The binder covers a patch of the PAN domain of SD1-8, a receptor-like serine/threonine-protein kinase from Arabidopsis thaliana. Strands in this patch present valine and leucine side chains, while the surrounding loops offer charged groups, more hydrophobic residues and a glycine-rich stretch of accessible backbone.

The target sequence is: CGGGDGFVRLKKMKLPDTTTASVDRGIGVKECEQKCLRDCNCTAFANTDIRGSGSGCVTWTGELFDIRNYAKGGQDLYVRLA

The binder is an antibody Fv, and its heavy and light chains start as: VH: QVQLQESGPGLVKPSETLSLTCTVSGFTSKFKMDHWVRQAPGKGLEWLGVIINNVDTDYNTPFTSRLTISVDTSKNQFSLKLSSVTAADTAVYYCARTGVRRRLHWGQGTLVTVSS VL: EIVLTQSPDFQSVTPKEKVTITCRASQSVGRQLHWYQQKPDQSPKLLIKHASYRVSGIPSRFSGSGSGTDFTLTINSLEAEDAATYYCQQWDELPLTFGQGTKLEIK

This is the structural model for those sequences.
């Protein structure tokens, strides 16, 4: 991937299916972005509240499924673009 | 290789609806964002709106009352309808698509003239 | 909405000279700032993605720099074929927005 990728922020999204997601608690949005960027298989990330644990980094690899825009609520989803 | 091709009438009368279709080939990502962008003669580029993953639309504020973007997944097409057009809507219209780990791919553009 | 302001609007340039075009964003876009070249009757052509990454096939005389709100496109040793209009574009968030354009002509 070589560092030429970036992310678009999509607001108010239902997050993708999380069964294949990786979770890393205790890191913020900038570190989450860097984690995803360094992993060439990472397709998206979100930095979101994880069941009362404070914010956490969620990253996905592979295809993104079950994505929807919510009228209210939802979360920022950062999708990798080349 | 990704290819996008705009099609539709090049001349539309004032107050009528401008309708264009973009046909896409060579795109393999399932997640996609399908955009329309236009450029009035001698002017800059203006983003009109997007349909995300065939479902969610987001329209640029000046166009929210007049613009509809829709899809036909069986034909791998997406479409623009802009109602109540005036001469100010004369422009080259571009379709564009991106997706996961894809750059933005543009069509070649099609001129639509709004004139009596 | 993120407004992008380019400078200059127009520049007439002698071949072989260095050209600098700037783009200022109304709020931080990180590195999600892209540069396009557009020649008459053609669609925009991506030159530089994510502030500084030259797209494959783009001559090395084109380079980009910046992050946050201030960005620069540089053409080292201008060629006649570089006469075109150049746009910056951000994709940090929707709506996508473009700068007003910078037209380069050859003296």
């Amino acid at each position: 991937c070589g560092g030429g990728d970036g992310f678009v922020r999509l607001k108010k999204m239902k997050l993708p299916d999380t069964t294949t997601a990786s979770v890393d608690r205790g890191i913020g949005v900038k570190e989450c972005e860097q984690k995803c960027l360094r992993d060439c298989n990472c397709t998206a990330f979100a930095n979101t509240d994880i069941r009362g644990s404070g914010s956490g980094c969620v990253t996905w690899t592979g295809e993104l499924f079950d994505i929807r825009n919510y009228a209210k609520g939802g979360q920022d989803l950062y999708v990798r673009l080349a | 290789q990704v290819q996008l091709q705009e099609s539709g009438p090049g001349l539309v009368k004032p107050s009528e609806t401008l309708s264009l279709t973009c046909t896409v080939s060579g795109f393999t990502s399932k997640f996609k964002m399908d955009h329309w962008v236009r450029q009035a003669p001698g002017k800059g580029l203006e983003w009109l709106g997007v349909i995300i993953n065939n479902v969610d639309t987001d329209y640029n504020t000046p166009f929210t009352s007049r613009l509809t973007i829709s899809v036909d997944t069986s034909k791998n097409q997406f479409s623009l309808k802009l109602s109540s057009v005036t001469a100010a809507d004369t422009a080259v219209y571009y379709c564009a698509r991106t997706g996961v780990r894809r750059r933005l791919h543009w069509g070649q553009g099609t001129l639509v003239t709004v004139s009596s | 909405e993120i407004v992008l302001t380019q400078s200059p609007d127009f520049q007439s340039v002698t071949p072989k000279e260095k050209v600098t075009i700037t783009c200022r964003a109304s709020q931080s876009v990180g590195r999600q700032l892209h540069w396009y070249q557009q020649k008459p009757d053609q669609s925009p052509k991506l030159l530089i993605k994510h502030a500084s990454y030259r797209v494959s096939g783009i001559p090395s005389r084109f380079s980009g720099s910046g992050s946050g709100t201030d960005f620069t496109l540089t053409i080292n040793s201008l060629e006649a074929e570089d006469a075109a209009t150049y746009y910056c574009q951000q994709w940090d968030e929707l709506p996508l927005t473009f700068g007003q354009g910078t037209k380069l002509e050859i003296k």

Numbering is sequential along each chain and follows no antibody scheme. All structures and effects described here come from computation, and none has been measured in an experiment. Each mutant is built on the current lead, the best design so far, and compared with it.

## Mutant 1: light-chain Q32E

Light-chain Q32, in CDR-L1, rests against target G6. Modeling suggests that, upon Q32E, the binder retains its affinity for the target.

The glutamate stays against G6 and adds a hydrogen bond to the backbone of target F7. The cost of partly burying a charge may offset that bond. The starting design remains the current lead.

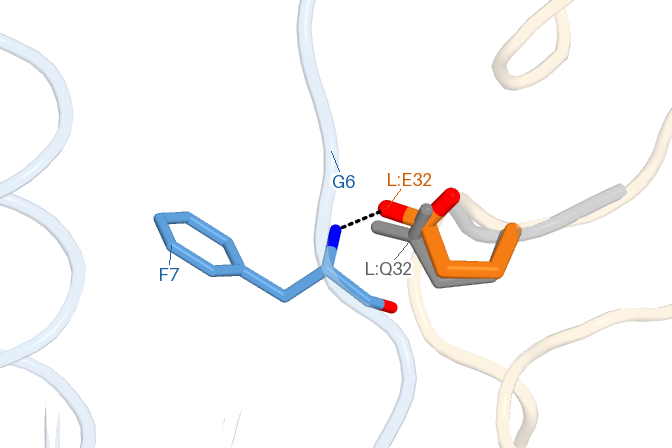
Light-chain Q32E beside target G6 and F7, with the old side chain in gray, the new one in orange and target residues in blue. The close-ups each come from a single predicted structure, whose polar contacts are dashed; some don't hold up in repeat predictions, and the text doesn't count them.

## Mutant 2: heavy-chain R102S

Heavy-chain R102, in CDR-H3, makes a backbone-to-backbone hydrogen bond with target A82. With R102S, the predicted association seems to hold.

Serine makes the same bond, which needs no side-chain atoms and probably explains why the long arginine can go. The edit is not kept.

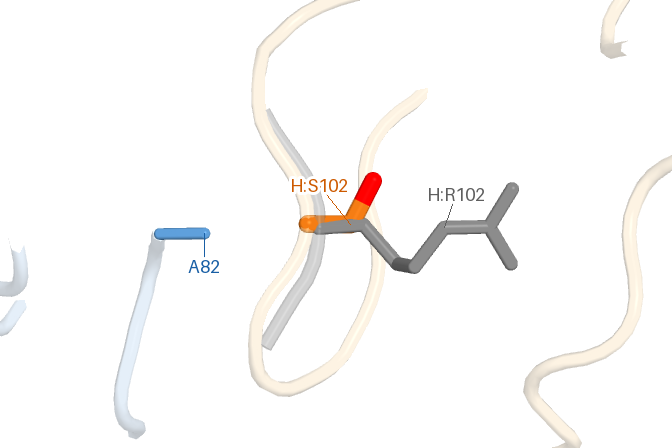
Heavy-chain R102S beside target A82.

## Mutant 3: heavy-chain R101K and R102T

Heavy-chain R101 hydrogen-bonds to the backbone of target C40, lies against T43 and R80, and pairs its own backbone with that of R80. Its neighbor R102 holds target A82. Given R101K and R102T, the model would expect unaltered binding.

Lysine and threonine preserve those hydrogen bonds, though lysine gives up the contact with target T43. The loop appears to grip much as before, and the current lead stands.

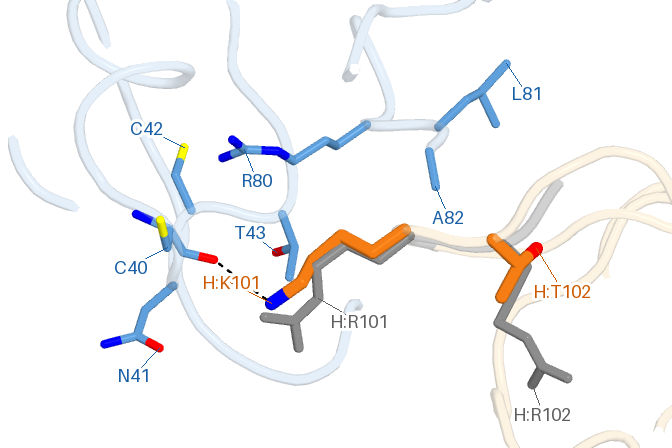
Heavy-chain R101K and R102T with target C40 to T43 and R80 to A82.

## Mutant 4: heavy-chain K30Y and light-chain W91M

Heavy-chain K30, in CDR-H1, touches target E63, while light-chain W91, in CDR-L3, covers target V8 and L81. With K30Y and W91M, the binder ends up binding better in the prediction.

The tyrosine spreads across target E63, L64 and F65, and its backbone hydrogen-bonds to E63. The methionine keeps only L81. A broad ring plausibly suits this partly hydrophobic loop, and a flexible methionine may fit well against leucine, but neither edit is tested alone. Both go into the new current lead.

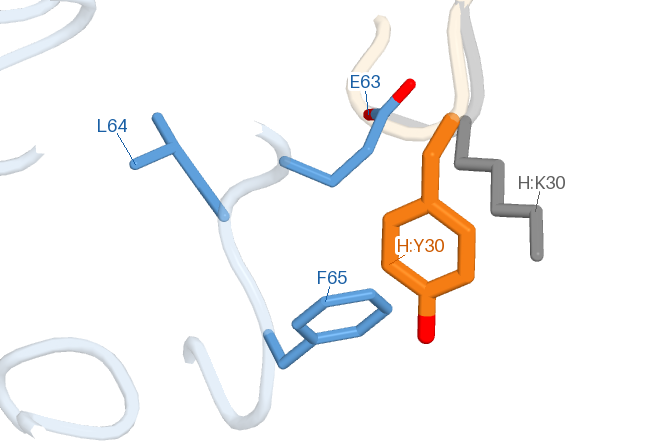
Heavy-chain K30Y with target E63, L64 and F65.

## Mutant 5: heavy-chain D56L

In the current lead, heavy-chain D56 of CDR-H2 forms a salt bridge with target R68 and sits against N69, hydrogen-bonding to its backbone. D56L appears inconsequential for predicted binding.

Leucine replaces those interactions with packing against target M13, I67 and R68. The site seems to accept polar and nonpolar partners about equally. The edit is set aside.

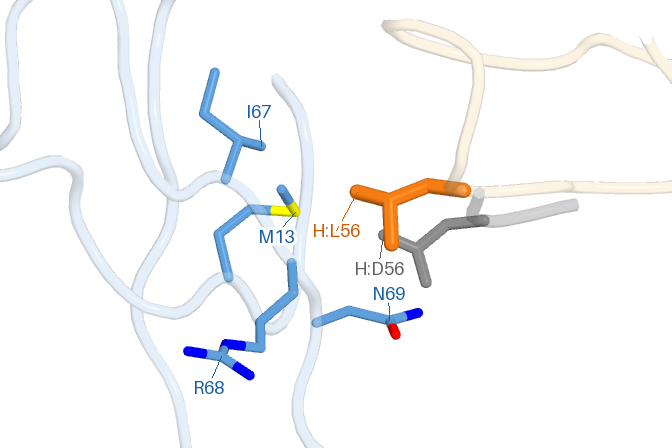
Heavy-chain D56L with target M13, I67, R68 and N69.

## Mutant 6: heavy-chain R102S

R102S returns on the updated lead, where heavy-chain R102 still pairs with the backbone of target A82. Modeling suggests that the binder keeps its affinity.

The pairing survives, and neighboring heavy-chain R101 picks up a hydrogen bond to the backbone of target N41 without evident benefit. The arginine side chain at 102 again looks dispensable, but the current lead is unchanged.

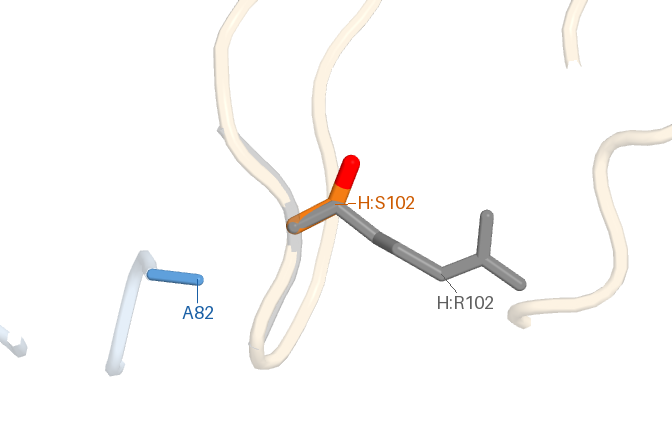
Heavy-chain R102S next to target A82.

## Mutant 7: heavy-chain R101K

Now R101K comes alone. Heavy-chain R101 bonds to the backbones of target C40 and R80 and leans against R80. With this edit, the modeled association seems to improve slightly.

Lysine makes the same contacts, so they do not explain the gain. It does preserve a positive hydrogen-bond donor, a natural partner for a backbone carbonyl. R101K joins the current lead.

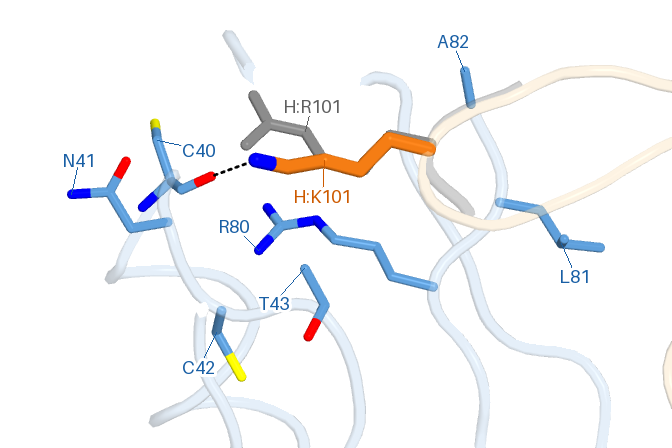
Heavy-chain R101K with target C40 to T43 and R80 to A82.

## Mutant 8: heavy-chain T98V

Heavy-chain T98, in CDR-H3, only grazes target L81. Given T98V, the model would expect binding to stay as it is.

Valine swaps a hydroxyl for a methyl and settles more closely against L81. The two side chains are nearly the same shape, so the change may be too small to matter. Threonine stays.

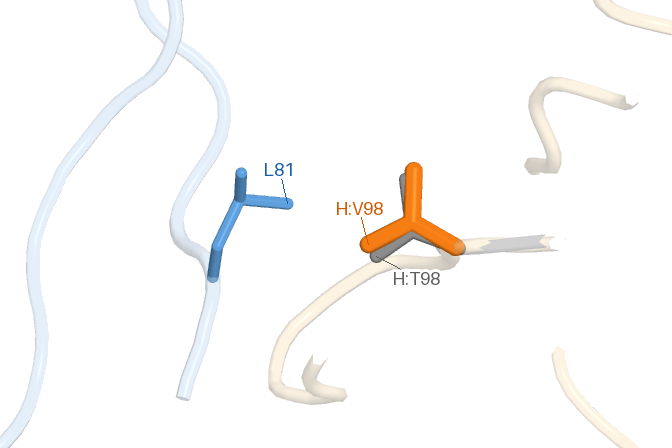
Heavy-chain T98V beside target L81.

## Mutant 9: edits in CDR-H2, L1 and L2

This mutant combines heavy-chain V55E and D56I with light-chain Q32E and V55L. Neither valine has a lasting contact with the target. Heavy-chain D56 touches target R68 and N69 and bonds to the N69 backbone, while light-chain Q32 touches target G6 and now bonds to the F7 backbone. The binder ends up with slightly better predicted binding.

The isoleucine lies along target I67, R68 and N69. Light-chain E32 keeps the glutamine's contacts, despite sitting near the like charge of target E33, and position 55 of each chain still has no stable partner. The isoleucine's packing may help, but leucine there was neutral and no edit can be singled out. All four are carried forward.

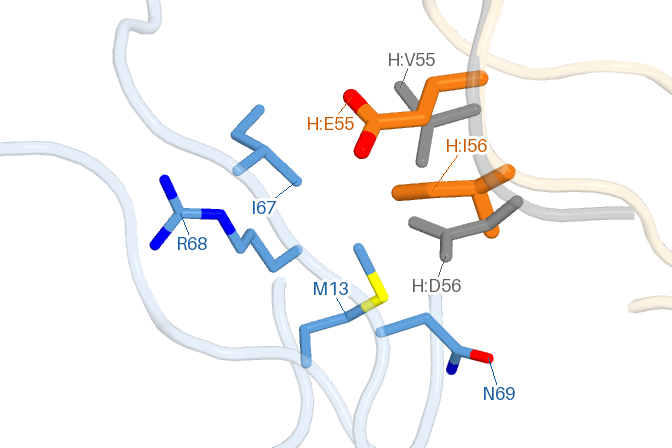
Heavy-chain D56I and V55E with target M13, I67, R68 and N69.

## Mutant 10: edits in CDR-H1, H3, L2 and L3

The edits are heavy-chain Y30H and T98I and light-chain H50F and D92Q. Heavy-chain Y30 lies against target E63 and F65, and T98 now meets target L81. Light-chain H50 touches target D5 and G6 and hydrogen-bonds to the G4 and G6 backbone, while light-chain D92 pairs backbones with target R9. The combination appears detrimental to predicted binding.

The new residues at 30, 98 and 92 keep their partners. Phenylalanine touches more of the target, reaching G4 to G6, L81 and A82, but cannot make histidine's hydrogen bonds. Leaving the glycine-rich backbone without that polar partner is a plausible cause, though the other edits may contribute. None is kept.

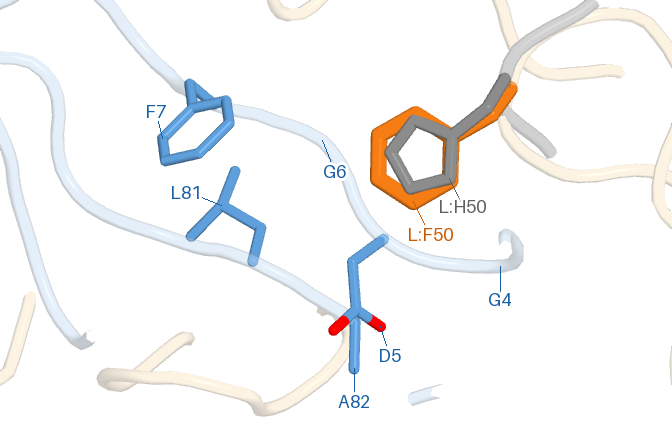
Light-chain H50F with target G4 to F7, L81 and A82.

## Mutant 11: heavy-chain S29G and light-chain D92H

Heavy-chain S29, in CDR-H1, has no consistent target partner, and light-chain D92 pairs with the backbone of target R9. Modeling suggests that, upon S29G and D92H, affinity is retained.

The glycine just brushes target E63. The histidine keeps the backbone bond and also rests against R9. That bond persists with aspartate, glutamine or histidine, which may explain the tolerance. The current lead stays.

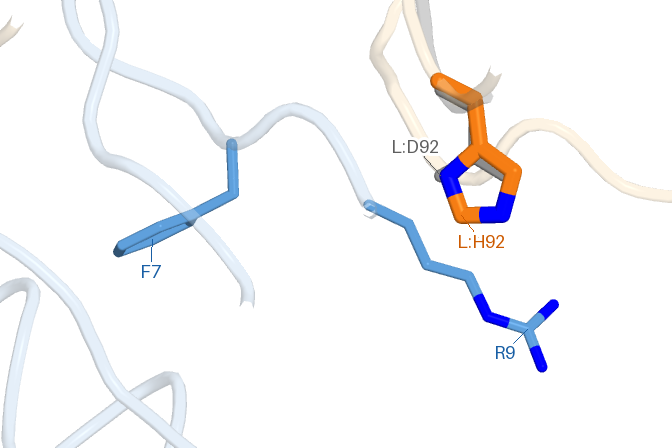
Light-chain D92H with target F7 and R9.

## Mutant 12: edits in CDR-H1, H3 and L1

Here heavy-chain Y30N, T98I and R102L accompany light-chain E32S. The old heavy-chain residues meet target E63 and F65, L81, and the A82 backbone, respectively. Light-chain E32 touches target G6 and bonds to the F7 backbone. With these edits, the predicted association seems to deteriorate.

Asparagine keeps target E63 and bonds to the L64 backbone but loses F65, while isoleucine stays against L81. Leucine loses the bond to A82, and serine hardly reaches F7. Several footholds weaken together, so the loss cannot be assigned to one edit. The mutant is dropped.

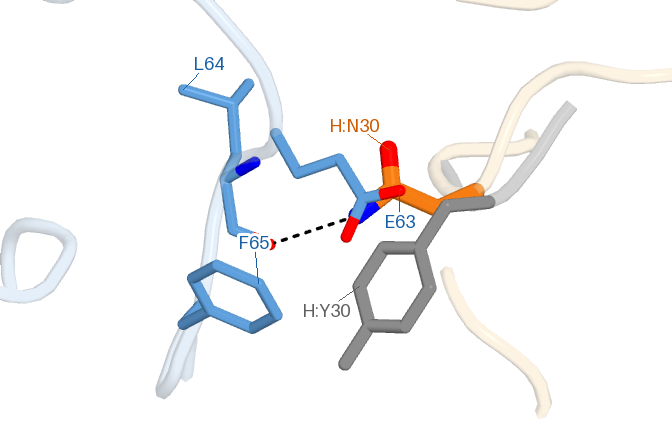
Heavy-chain Y30N with target E63, L64 and F65.

## Mutant 13: edits in CDR-H2, H3 and L2

Heavy-chain E55V and K101R undo earlier edits, alongside heavy-chain T98V and light-chain L55I. Neither position 55 engages the target steadily. Heavy-chain T98 touches target L81, and K101 holds target C40 and R80. Given these edits, the model would expect unaltered binding.

Each new residue behaves like the one it replaces. This suggests that lysine's edge over arginine at 101 is small or depends on context. The current lead is retained.

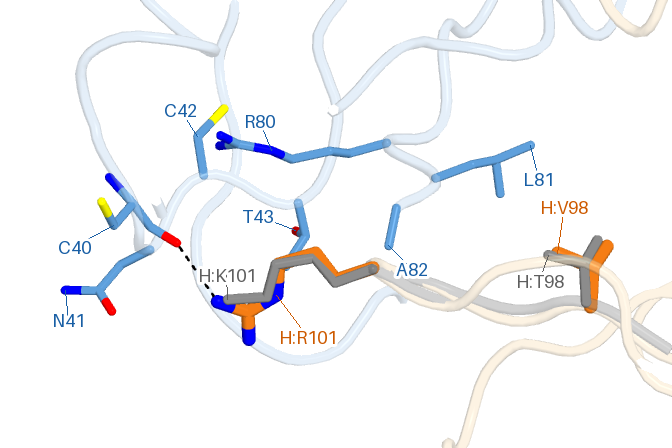
Heavy-chain K101R and T98V with target C40 to T43 and R80 to A82.

## Mutant 14: heavy-chain V100L

Heavy-chain V100, in CDR-H3, sits against target T43 and L64. With V100L, the binder ends up binding slightly better in the model.

Leucine keeps both and extends to target E63. Nearby, the backbone of heavy-chain F31 gains a hydrogen bond to E63, and heavy-chain K101 meets target T43. The longer side chain probably fills this space more completely. V100L enters the current lead.

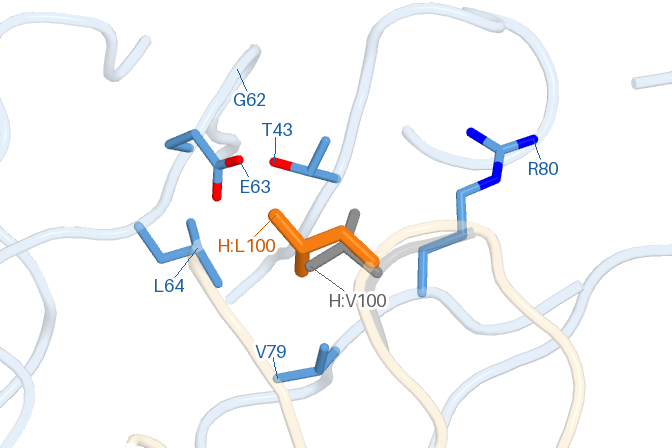
Heavy-chain V100L with target T43, G62 to L64, V79 and R80.

## Mutant 15: heavy-chain N53V

Heavy-chain N53, in CDR-H2, makes only glancing contact with target L64. N53V appears detrimental to computed binding.

Valine merely skims target I67, so its own contacts do not explain the result. Elsewhere, a few contacts form, but heavy-chain I52 leaves target L10 and light-chain H50 trades its backbone bonds with target G4 and G6 for bonding to D5. A branched side chain may reshape the loop and shift how the Fv sits. Asparagine stays.

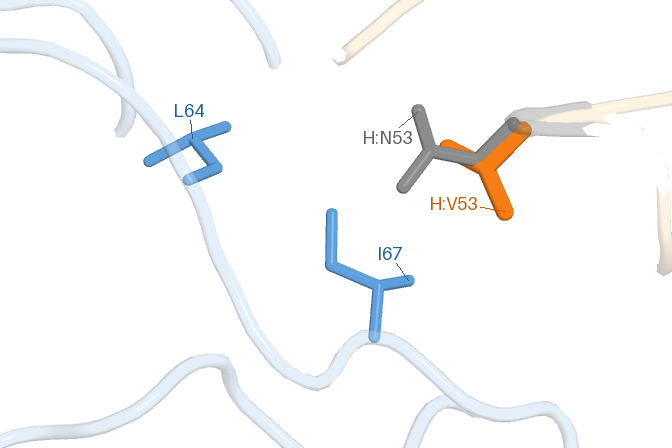
Heavy-chain N53V with target L64 and I67.

## What this target wants

The best design is mutant 14, predicted to bind far better than the start and with a confidently modeled interface. It carries heavy-chain K30Y, V55E, D56I, V100L and R101K, and light-chain Q32E, V55L and W91M.

Its sequence is: VH: QVQLQESGPGLVKPSETLSLTCTVSGFTSYFKMDHWVRQAPGKGLEWLGVIINNEITDYNTPFTSRLTISVDTSKNQFSLKLSSVTAADTAVYYCARTGLKRRLHWGQGTLVTVSS VL: EIVLTQSPDFQSVTPKEKVTITCRASQSVGRELHWYQQKPDQSPKLLIKHASYRLSGIPSRFSGSGSGTDFTLTINSLEAEDAATYYCQQMDELPLTFGQGTKLEIK

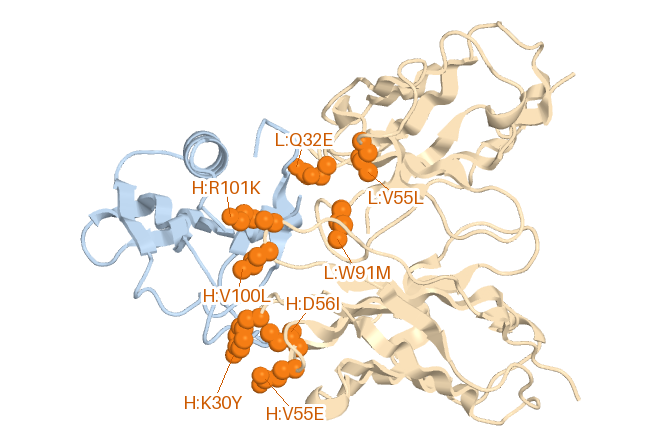
The whole final complex, with the target in pale blue, the binder in pale orange and side chains that differ from the start as orange spheres.

The predictions favor hydrophobic cover over the target's strands and its E63 to N69 stretch. On the heavy chain, that means aromatic rings at 30 and 31 for target F65, I67 and V79, and leucine at 100 for target T43, E63 and L64. Heavy-chain M33 and I52 cover target L10, while heavy-chain T98 and light-chain M91 share target L81. Heavy-chain 56 accepts an aliphatic residue in place of aspartate.

They also favor hydrogen bonds to the target's backbone. Heavy-chain 101 suits a long, positive donor for target C40, with lysine at most slightly ahead, and the backbone at 101 and 102 pairs with target R80 and A82. Light-chain E32, K49 and H50 supply polar partners for target G4 to F7. Light-chain 92 pairs with the backbone of target R9, and the acidic light-chain E93, never varied here, forms salt bridges with target R9 and K11.

The predictions argue most directly against valine at heavy-chain 53. More tentatively, since these edits came in groups, they discourage phenylalanine at light-chain 50, serine at light-chain 32, leucine at heavy-chain 102 and smaller polar replacements for heavy-chain Y30. On this surface, they favor adding packing while keeping the hydrogen bonds to the target's glycine-rich stretch and its R80 to A82 tail intact.